The target is a PF14213 domain protein from Fusobacterium.

Target sequence: MIYEIAKQYTKSPGIRTGKFSGEDFREKVLKNLISQLKEDEVLTINLDGGFGYSSSFLEEAFGGLVREYNYDKRELLQKLEFISNEEKGLPEDIRNYIKQANYKKSYEVL

Starting binder sequence: SEEAADAKVDTPAERAALVDLAFALMNRLLARKRAGEKVSDAEFERGVRISRFVARIERRGVGKELSEGERRSLEQKALTLRQMAEELSQ

Here is the predicted structure of the unmutated complex.
């Protein structure tokens, strides 16, 4: 399954909230596509063709899956692939936002 | 009053503002191009490269320092973006 952000969403992703934002992309696109994945299937996100991606967009979109919905980080990283020929370091930035996100709930051991 | 300090890119807030400026300018250039206005391919592609560069640096965050070369390049791109904004205001 392949999704092309610049062709299917926008060339200029916004900030954390609002039109074409990280929150908007997470809620309207990512959550839906990930929910449709079969057990062995991956979602390939093509990041080429746009004007760039801010930290607020990417962290809210991808880190927000962990933070808002408690998606398991390891499973999420296995289910997501990236095409980014124009910005070689961009996939690793996204993976780091996922790795560093906090889960919605914290459980303390007494 | 605006001063030469506008070329500063030292704080995360300054870098985020630069990304906002770059994206706003690129959206205006794209809208002009789609409306049939004269925007050279070379100028548009240069803007795309600048926009991607400033966004990449902004993603680096507070905890990582820029090299001297990266800082100078970012400062020059900030000046270029402001010049483009002035030209688009005319």

Every structure and binding outcome described here comes from computation, with nothing measured in a laboratory.

Would N27D in the binder tighten or loosen its grip on the target? Tighten it, the prediction says. N27, on the binder's second helix, hydrogen bonds to target S12, and D27 keeps that bond. Aspartate is about the size of asparagine, but its negative charge may make it a better acceptor. N27D enters the working design.

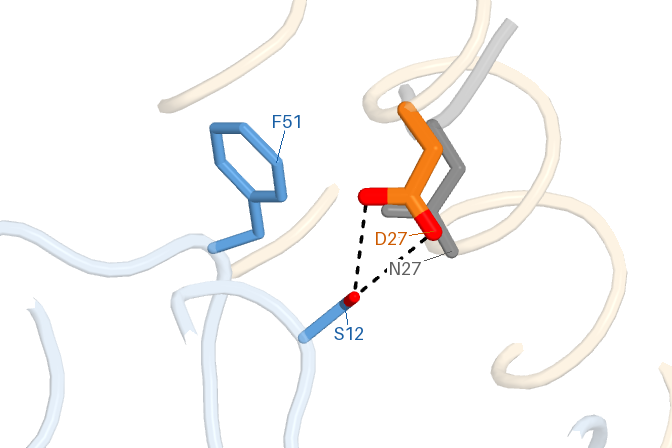
N27D near target S12 and F51, with the old side chain gray, the new one orange and target residues blue. In every panel, a dashed line is a polar contact in that particular model; only those that persist from model to model count as bonds in the text.

Would A4E, S51V and R52I together be a step backward? Yes, predicted binding worsens sharply, and the variant cannot be placed reliably on the target. Binder A4 has no lasting contact, but on the third helix S51 hydrogen bonds to the backbone of target F51, and R52 bonds to target G50 and forms a salt bridge with target E86. Valine and isoleucine side chains can do none of this, though the blame cannot be divided. The working design stays.

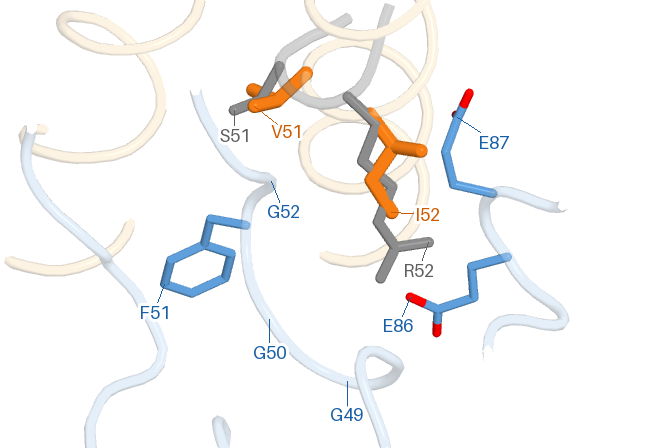
R52I and S51V beside target G50, F51, E86 and E87.

Which is predicted to bind more strongly, the working design or a variant with L21F, D27E and E58Y? The working design, by a wide computed margin; the variant finds no convincing placement. Binder E58 hydrogen bonds to both the backbone and side chain of target S55, a role a bulky, neutral tyrosine may fill poorly. E27 also lengthens the side chain that meets target S12, while L21 has no regular target partner. All three are dropped.

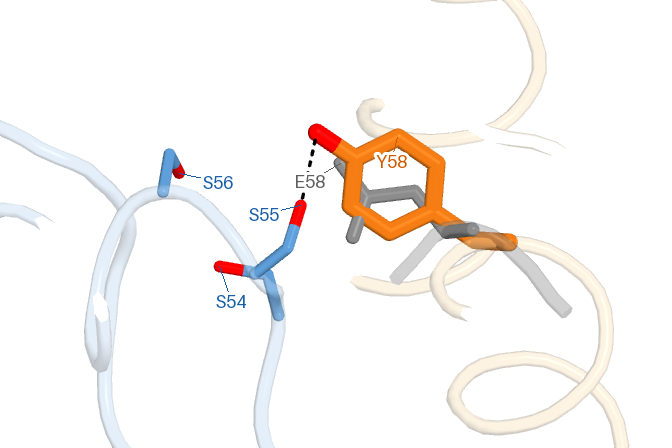
E58Y near target S54, S55 and S56.

If we introduce R46A, S51V and S73T, should we expect the binder to improve? Yes, improvement is expected. Binder positions 46 and 73 stay clear of the target, and V51 gives up serine's hydrogen bond and only grazes target F51. The pose shifts, however. Binder F23 leaves target S12, F51 and G52, while binder R52 gains contact with target F51, E75 with target I15, and E2 with the backbone of target K88. The new seating may explain the gain, though no single substitution can claim it. All three are carried forward, so valine at 51 is evidently acceptable.

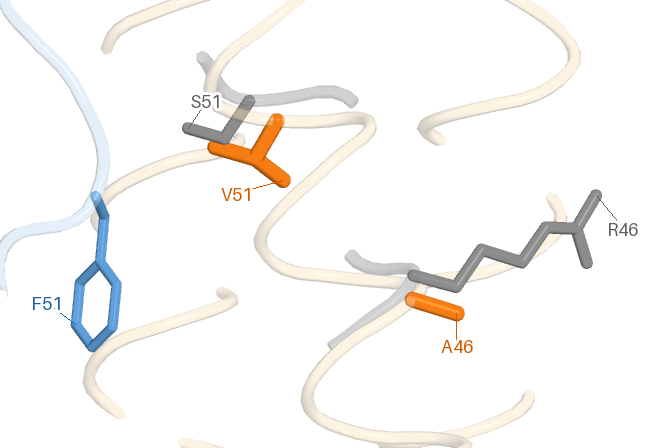
S51V and R46A, with target F51.

Is the combination of V51F, R52I and E58P an upgrade? No, it is predicted to be a severe downgrade, with no trustworthy pose. All three lie in the binder's third helix. Phenylalanine adds bulk next to target F51, isoleucine removes the charge that pairs with target E86, and proline cannot reproduce the side-chain bonds to target S55. Proline may also bend the helix. None is kept.

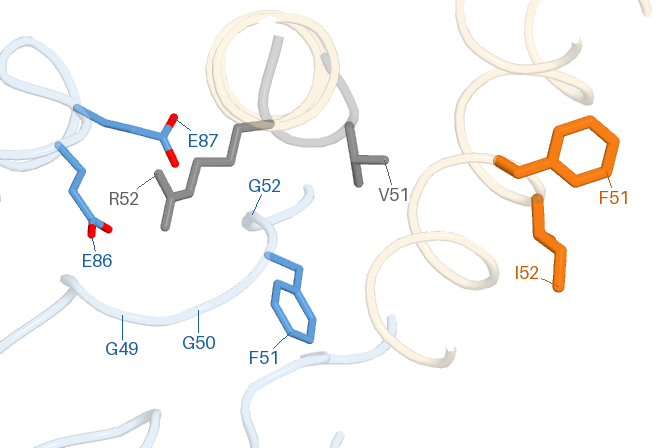
R52I and V51F overlaid on the earlier pose, near target G50, F51, E86 and E87.

Would R71I, E75G and A85T, all in the fourth helix, firm up or loosen the hold? Loosen it considerably, in the model. Binder E75 rests against target I15 and S54 and hydrogen bonds to S56, A85 touches target F51, and R71 brushes target S55. None of the replacements keeps a lasting contact. The binder shifts, bringing its F23 back onto the target but pulling its R52 off target F51 and E86. Losing the glutamate is a plausible cause, especially as glycine also tends to weaken helices. The set is discarded.

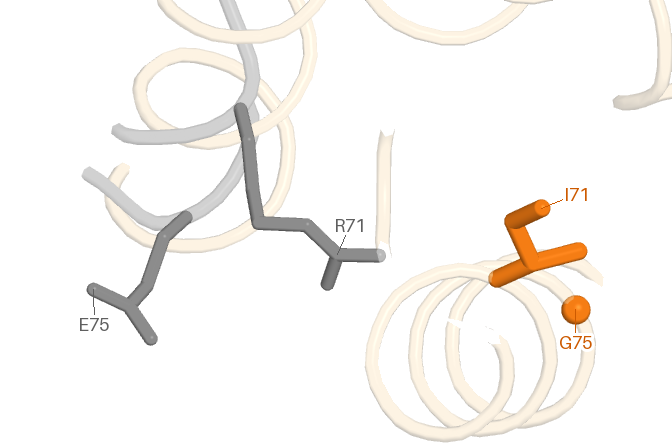
E75G and R71I, with the old binder overlaid on the new pose and no target residue close enough to draw.

Would R59M, R71S and L79F move the binder backward or forward? Backward, and far, according to the prediction. Binder R59 forms salt bridges with target E87 and D93, bonds to the backbone of Y53 and lies against S54, S55 and L90. Methionine is long but uncharged, and holds none of these contacts. Binder F79 loses leucine's contact with target G14, S71 loses the light touch on target S55, and the unchanged E58 also lets go of S55. The missing positive charge probably contributes. The working design is unchanged.

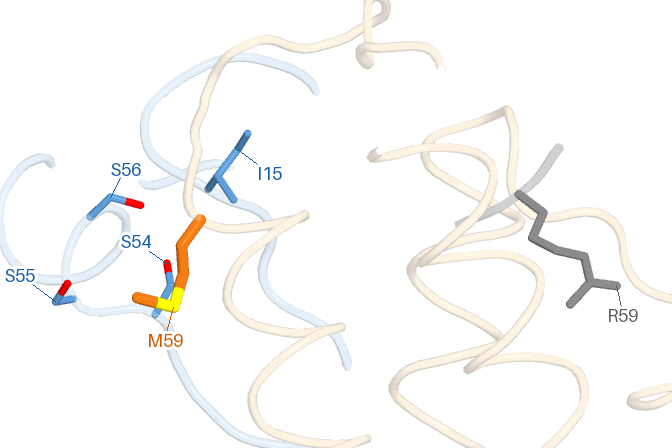
R59M near target I15, S54, S55 and S56, with the old binder overlaid on the new pose.

How does a variant with V48H, R52I and E65F rank against the working design? It is predicted to bind much more weakly, and its placement is uncertain. Binder V48 offers target F51 a compact, nonpolar surface, which the larger, more polar histidine may spoil. Isoleucine again cannot supply R52's salt bridge. Binder E65 sits in a loop with no steady hold on the target. These substitutions are set aside.

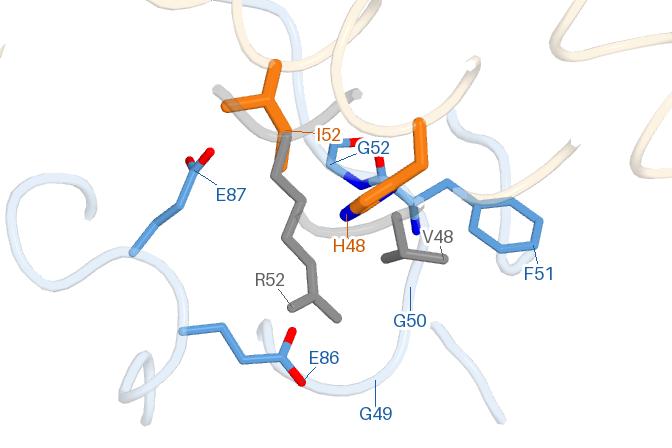
R52I and V48H beside target G50, F51, E86 and E87.

With R52K, L79M and A85R, should we expect an improvement? No, expect a steep decline and no dependable pose. Lysine keeps the positive charge at binder position 52 but lacks arginine's broad, flat tip, which may be needed to engage target G50 and E86 together. Yet this is no clean test of lysine: R85 puts a long, charged side chain where alanine meets target F51, and M79 alters the residue lying on target G14. Nothing carries over.

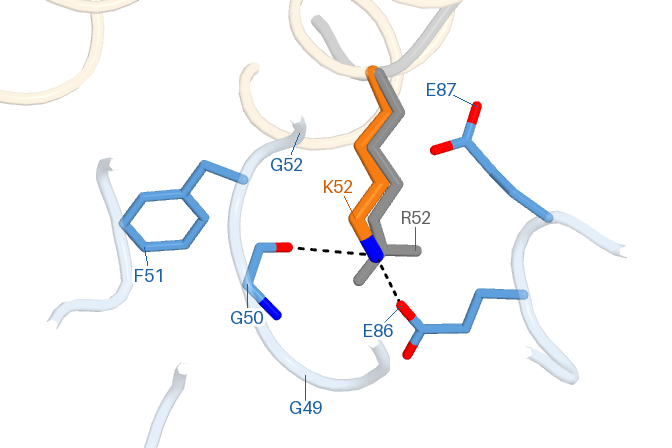
R52K near target G50, F51, E86 and E87.

Do A55L, R82V and A85W amount to an upgrade? No, a large downgrade is predicted. Binder L55 reaches beyond target G52 to Y53 and S54, and W85 still touches target F51. But binder R82 hydrogen bonds to target S12, P13 and G14, whereas V82 retains only a contact with F51. Binder F44 and E86 lose touch with that ring, even as R71 and E75 gain bonds to target serines. The added bulk apparently fails to make up for the lost anchorage, and the working design stands.

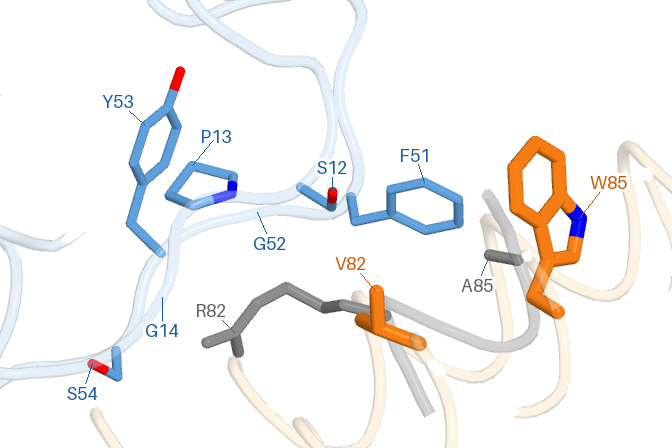
R82V and A85W among target S12, P13, G14, F51 and G52.

Would D20E, L21A and Q76R strengthen or weaken the grip? Weaken it greatly, by the computation, leaving no credible pose. Binder D20 and L21 have no persistent target contacts, and Q76, on the fourth helix, only skims target I15. Arginine there might crowd the interface, but the contacts do not explain so large a drop. The three are left behind.

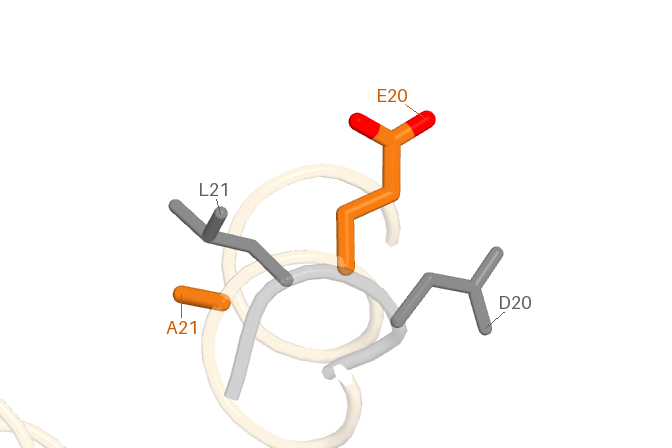
D20E and L21A overlaid on the earlier pose, with no target residue close enough to draw.

Would R59F alone be a step backward? Yes, modelled binding worsens. The binder's new ring lies against target D93 and Y97, but it cannot form arginine's salt bridges to target E87 and D93 or its hydrogen bond to target Y53. Binder E75 and E2 lose contacts as well. As a lone substitution, this is good evidence that the acidic patch prefers a positive hydrogen-bond donor to an aromatic ring. R59 stays.

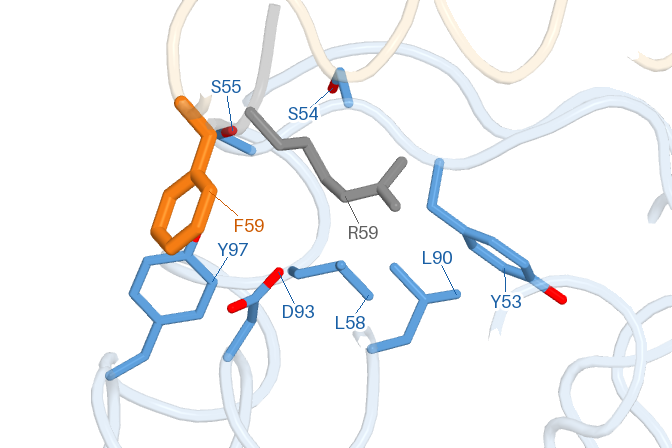
R59F near target Y53, L90, D93 and Y97.

Set V51W against the working design: which is expected to bind more strongly? The working design is predicted to be far stronger, and the variant has no well-defined placement. Binder V51 barely reaches target F51, which might suggest room for something larger. However, serine and valine both allow a bound pose, while neither the phenylalanine variant nor this one yields a reliable one. The space probably suits only a small side chain, so V51 is retained.

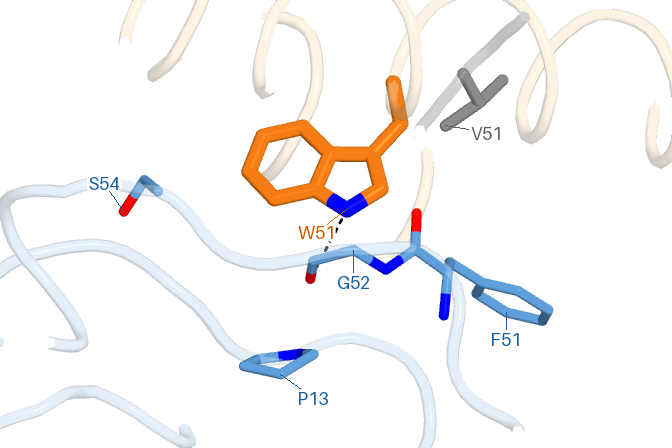
V51W beside target P13, F51, G52 and S54.

If we introduce E2D, R52I and V62D, should the binder do better? No, a major decline is expected, with the pose unresolved. Aspartate shortens binder E2, which bonds to the backbone of target K88, and adds charge at binder position 62, a loop site without steady target contact. R52I is the common thread with several earlier steps, which points to its missing bonds to target G50 and E86. None is adopted.

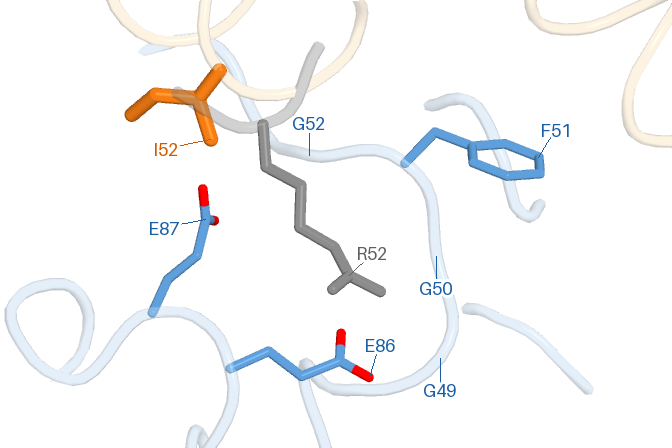
R52I near target G50, F51, E86 and E87.

Is Q76F an upgrade? No, a heavy downgrade is predicted, and no placement is convincing. Binder Q76 makes only glancing contact with target I15, so a nonpolar ring might seem a natural partner. Both larger residues tried here, arginine and phenylalanine, appear in variants predicted to be much weaker, suggesting limited room, though the contacts do not establish a cause. Glutamine remains.

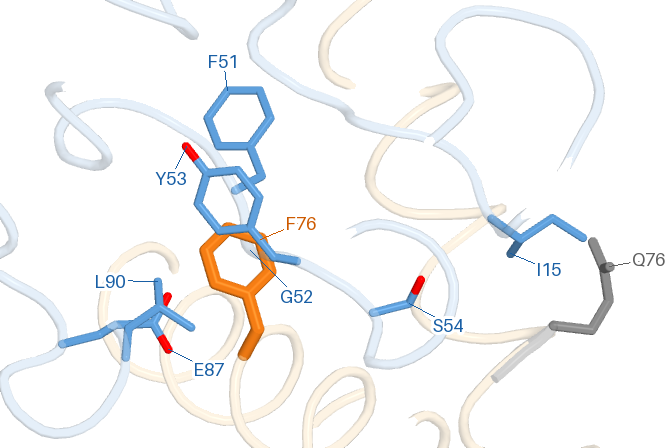
Q76F overlaid on the earlier pose, near target I15, F51, Y53 and S54.

Would R52M, A85L and E86D tighten or loosen binding? Loosen it markedly, in the prediction, with no secure pose. Methionine resembles the stem of binder R52 but cannot pair with target E86. Leucine enlarges binder A85 beside target F51, and aspartate shortens the binder's own E86, which bonds to target S12 and lies against F51. Any of these could disturb the fit around that ring, and all are dropped.

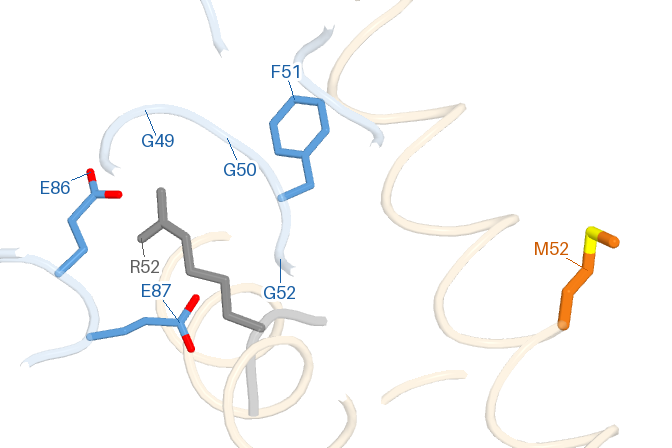
R52M overlaid on the earlier pose, near target G50, F51, E86 and E87.

Would F44L, R52T and R82K set the binder back or advance it? Set it well back, the model indicates, leaving its position in doubt. Leucine offers target F51 less surface than binder F44 does, and threonine is too short and neutral to stand in for R52. Lysine keeps binder R82's charge but has fewer donors for the backbone of target P13 and G14. The working design stays as it is.

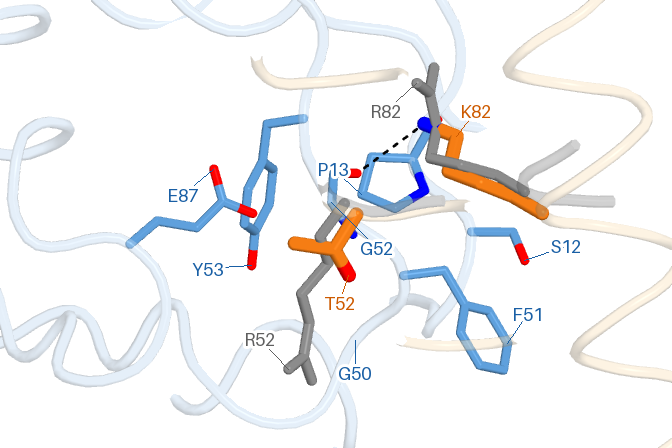
R82K and R52T near target S12, P13, G50, F51 and E87.

Rank a variant with A5E, L21E and D41R against the working design: which has the stronger modelled binding? The variant is predicted to be stronger. These positions, on the binder's first, second and third helices, make no lasting target contact before or after, so contacts do not explain the gain. Redistributed charge might steady the fold, but that is conjecture. All three are kept.

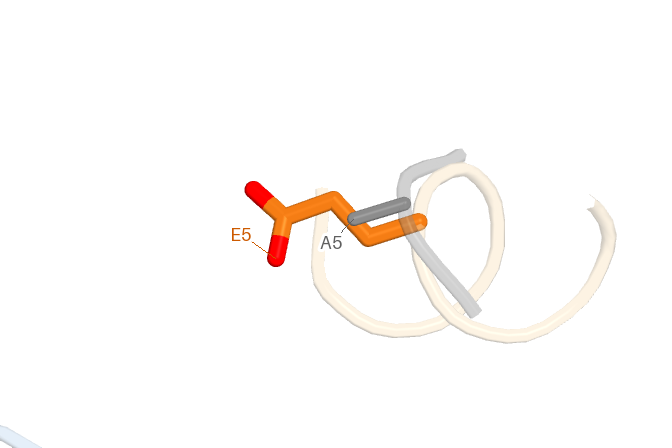
A5E, with no target residue close enough to draw.

The best design overall therefore carries A5E, L21E, N27D, D41R, R46A, S51V and S73T. It has a confidently modelled interface and is predicted to bind far better than the starting binder.

Final sequence: SEEAEDAKVDTPAERAALVDEAFALMDRLLARKRAGEKVSRAEFEAGVRIVRFVARIERRGVGKELSEGERRTLEQKALTLRQMAEELSQ

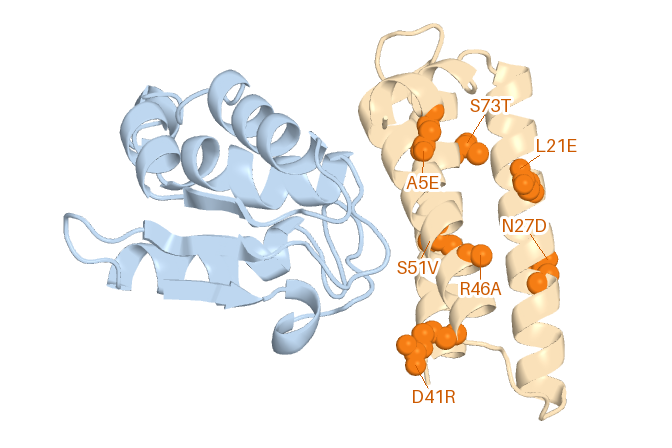
The final complex, with the target pale blue, the binder pale orange and side chains that differ from the start as orange spheres.

The predictions favor a binder whose third and fourth helices enclose target F51. Binder F44, V48, V51 and A85 provide nonpolar surfaces for that ring, helped by R52, R82 and E86, while A55 and L79 lie against target G52 and G14.

Around this center, the models favor long, charged side chains. Binder R59 pairs with target E87 and D93, and R60 also reaches D93. Binder R52 engages target G50 and E86, and R82 holds the target loop from S12 to G14. The case for R59 rests on a lone substitution, whereas R52 and R82 were only ever changed alongside other residues, always with a large predicted loss. Binder glutamates supply hydrogen bonds: E58 to target S55, E75 to S56, E86 to S12 and E2 to the backbone of K88 and G89. Aspartate is favored over asparagine at binder position 27, although it is not among the final contacts.

The predictions argue against trading the interface arginines for nonpolar residues, shortening the bonding glutamates, or placing large aromatic rings at binder positions 51 and 76. They favor keeping a small side chain at 51 and preserving the polar network, with further changes made at positions that do not touch the target and checked case by case.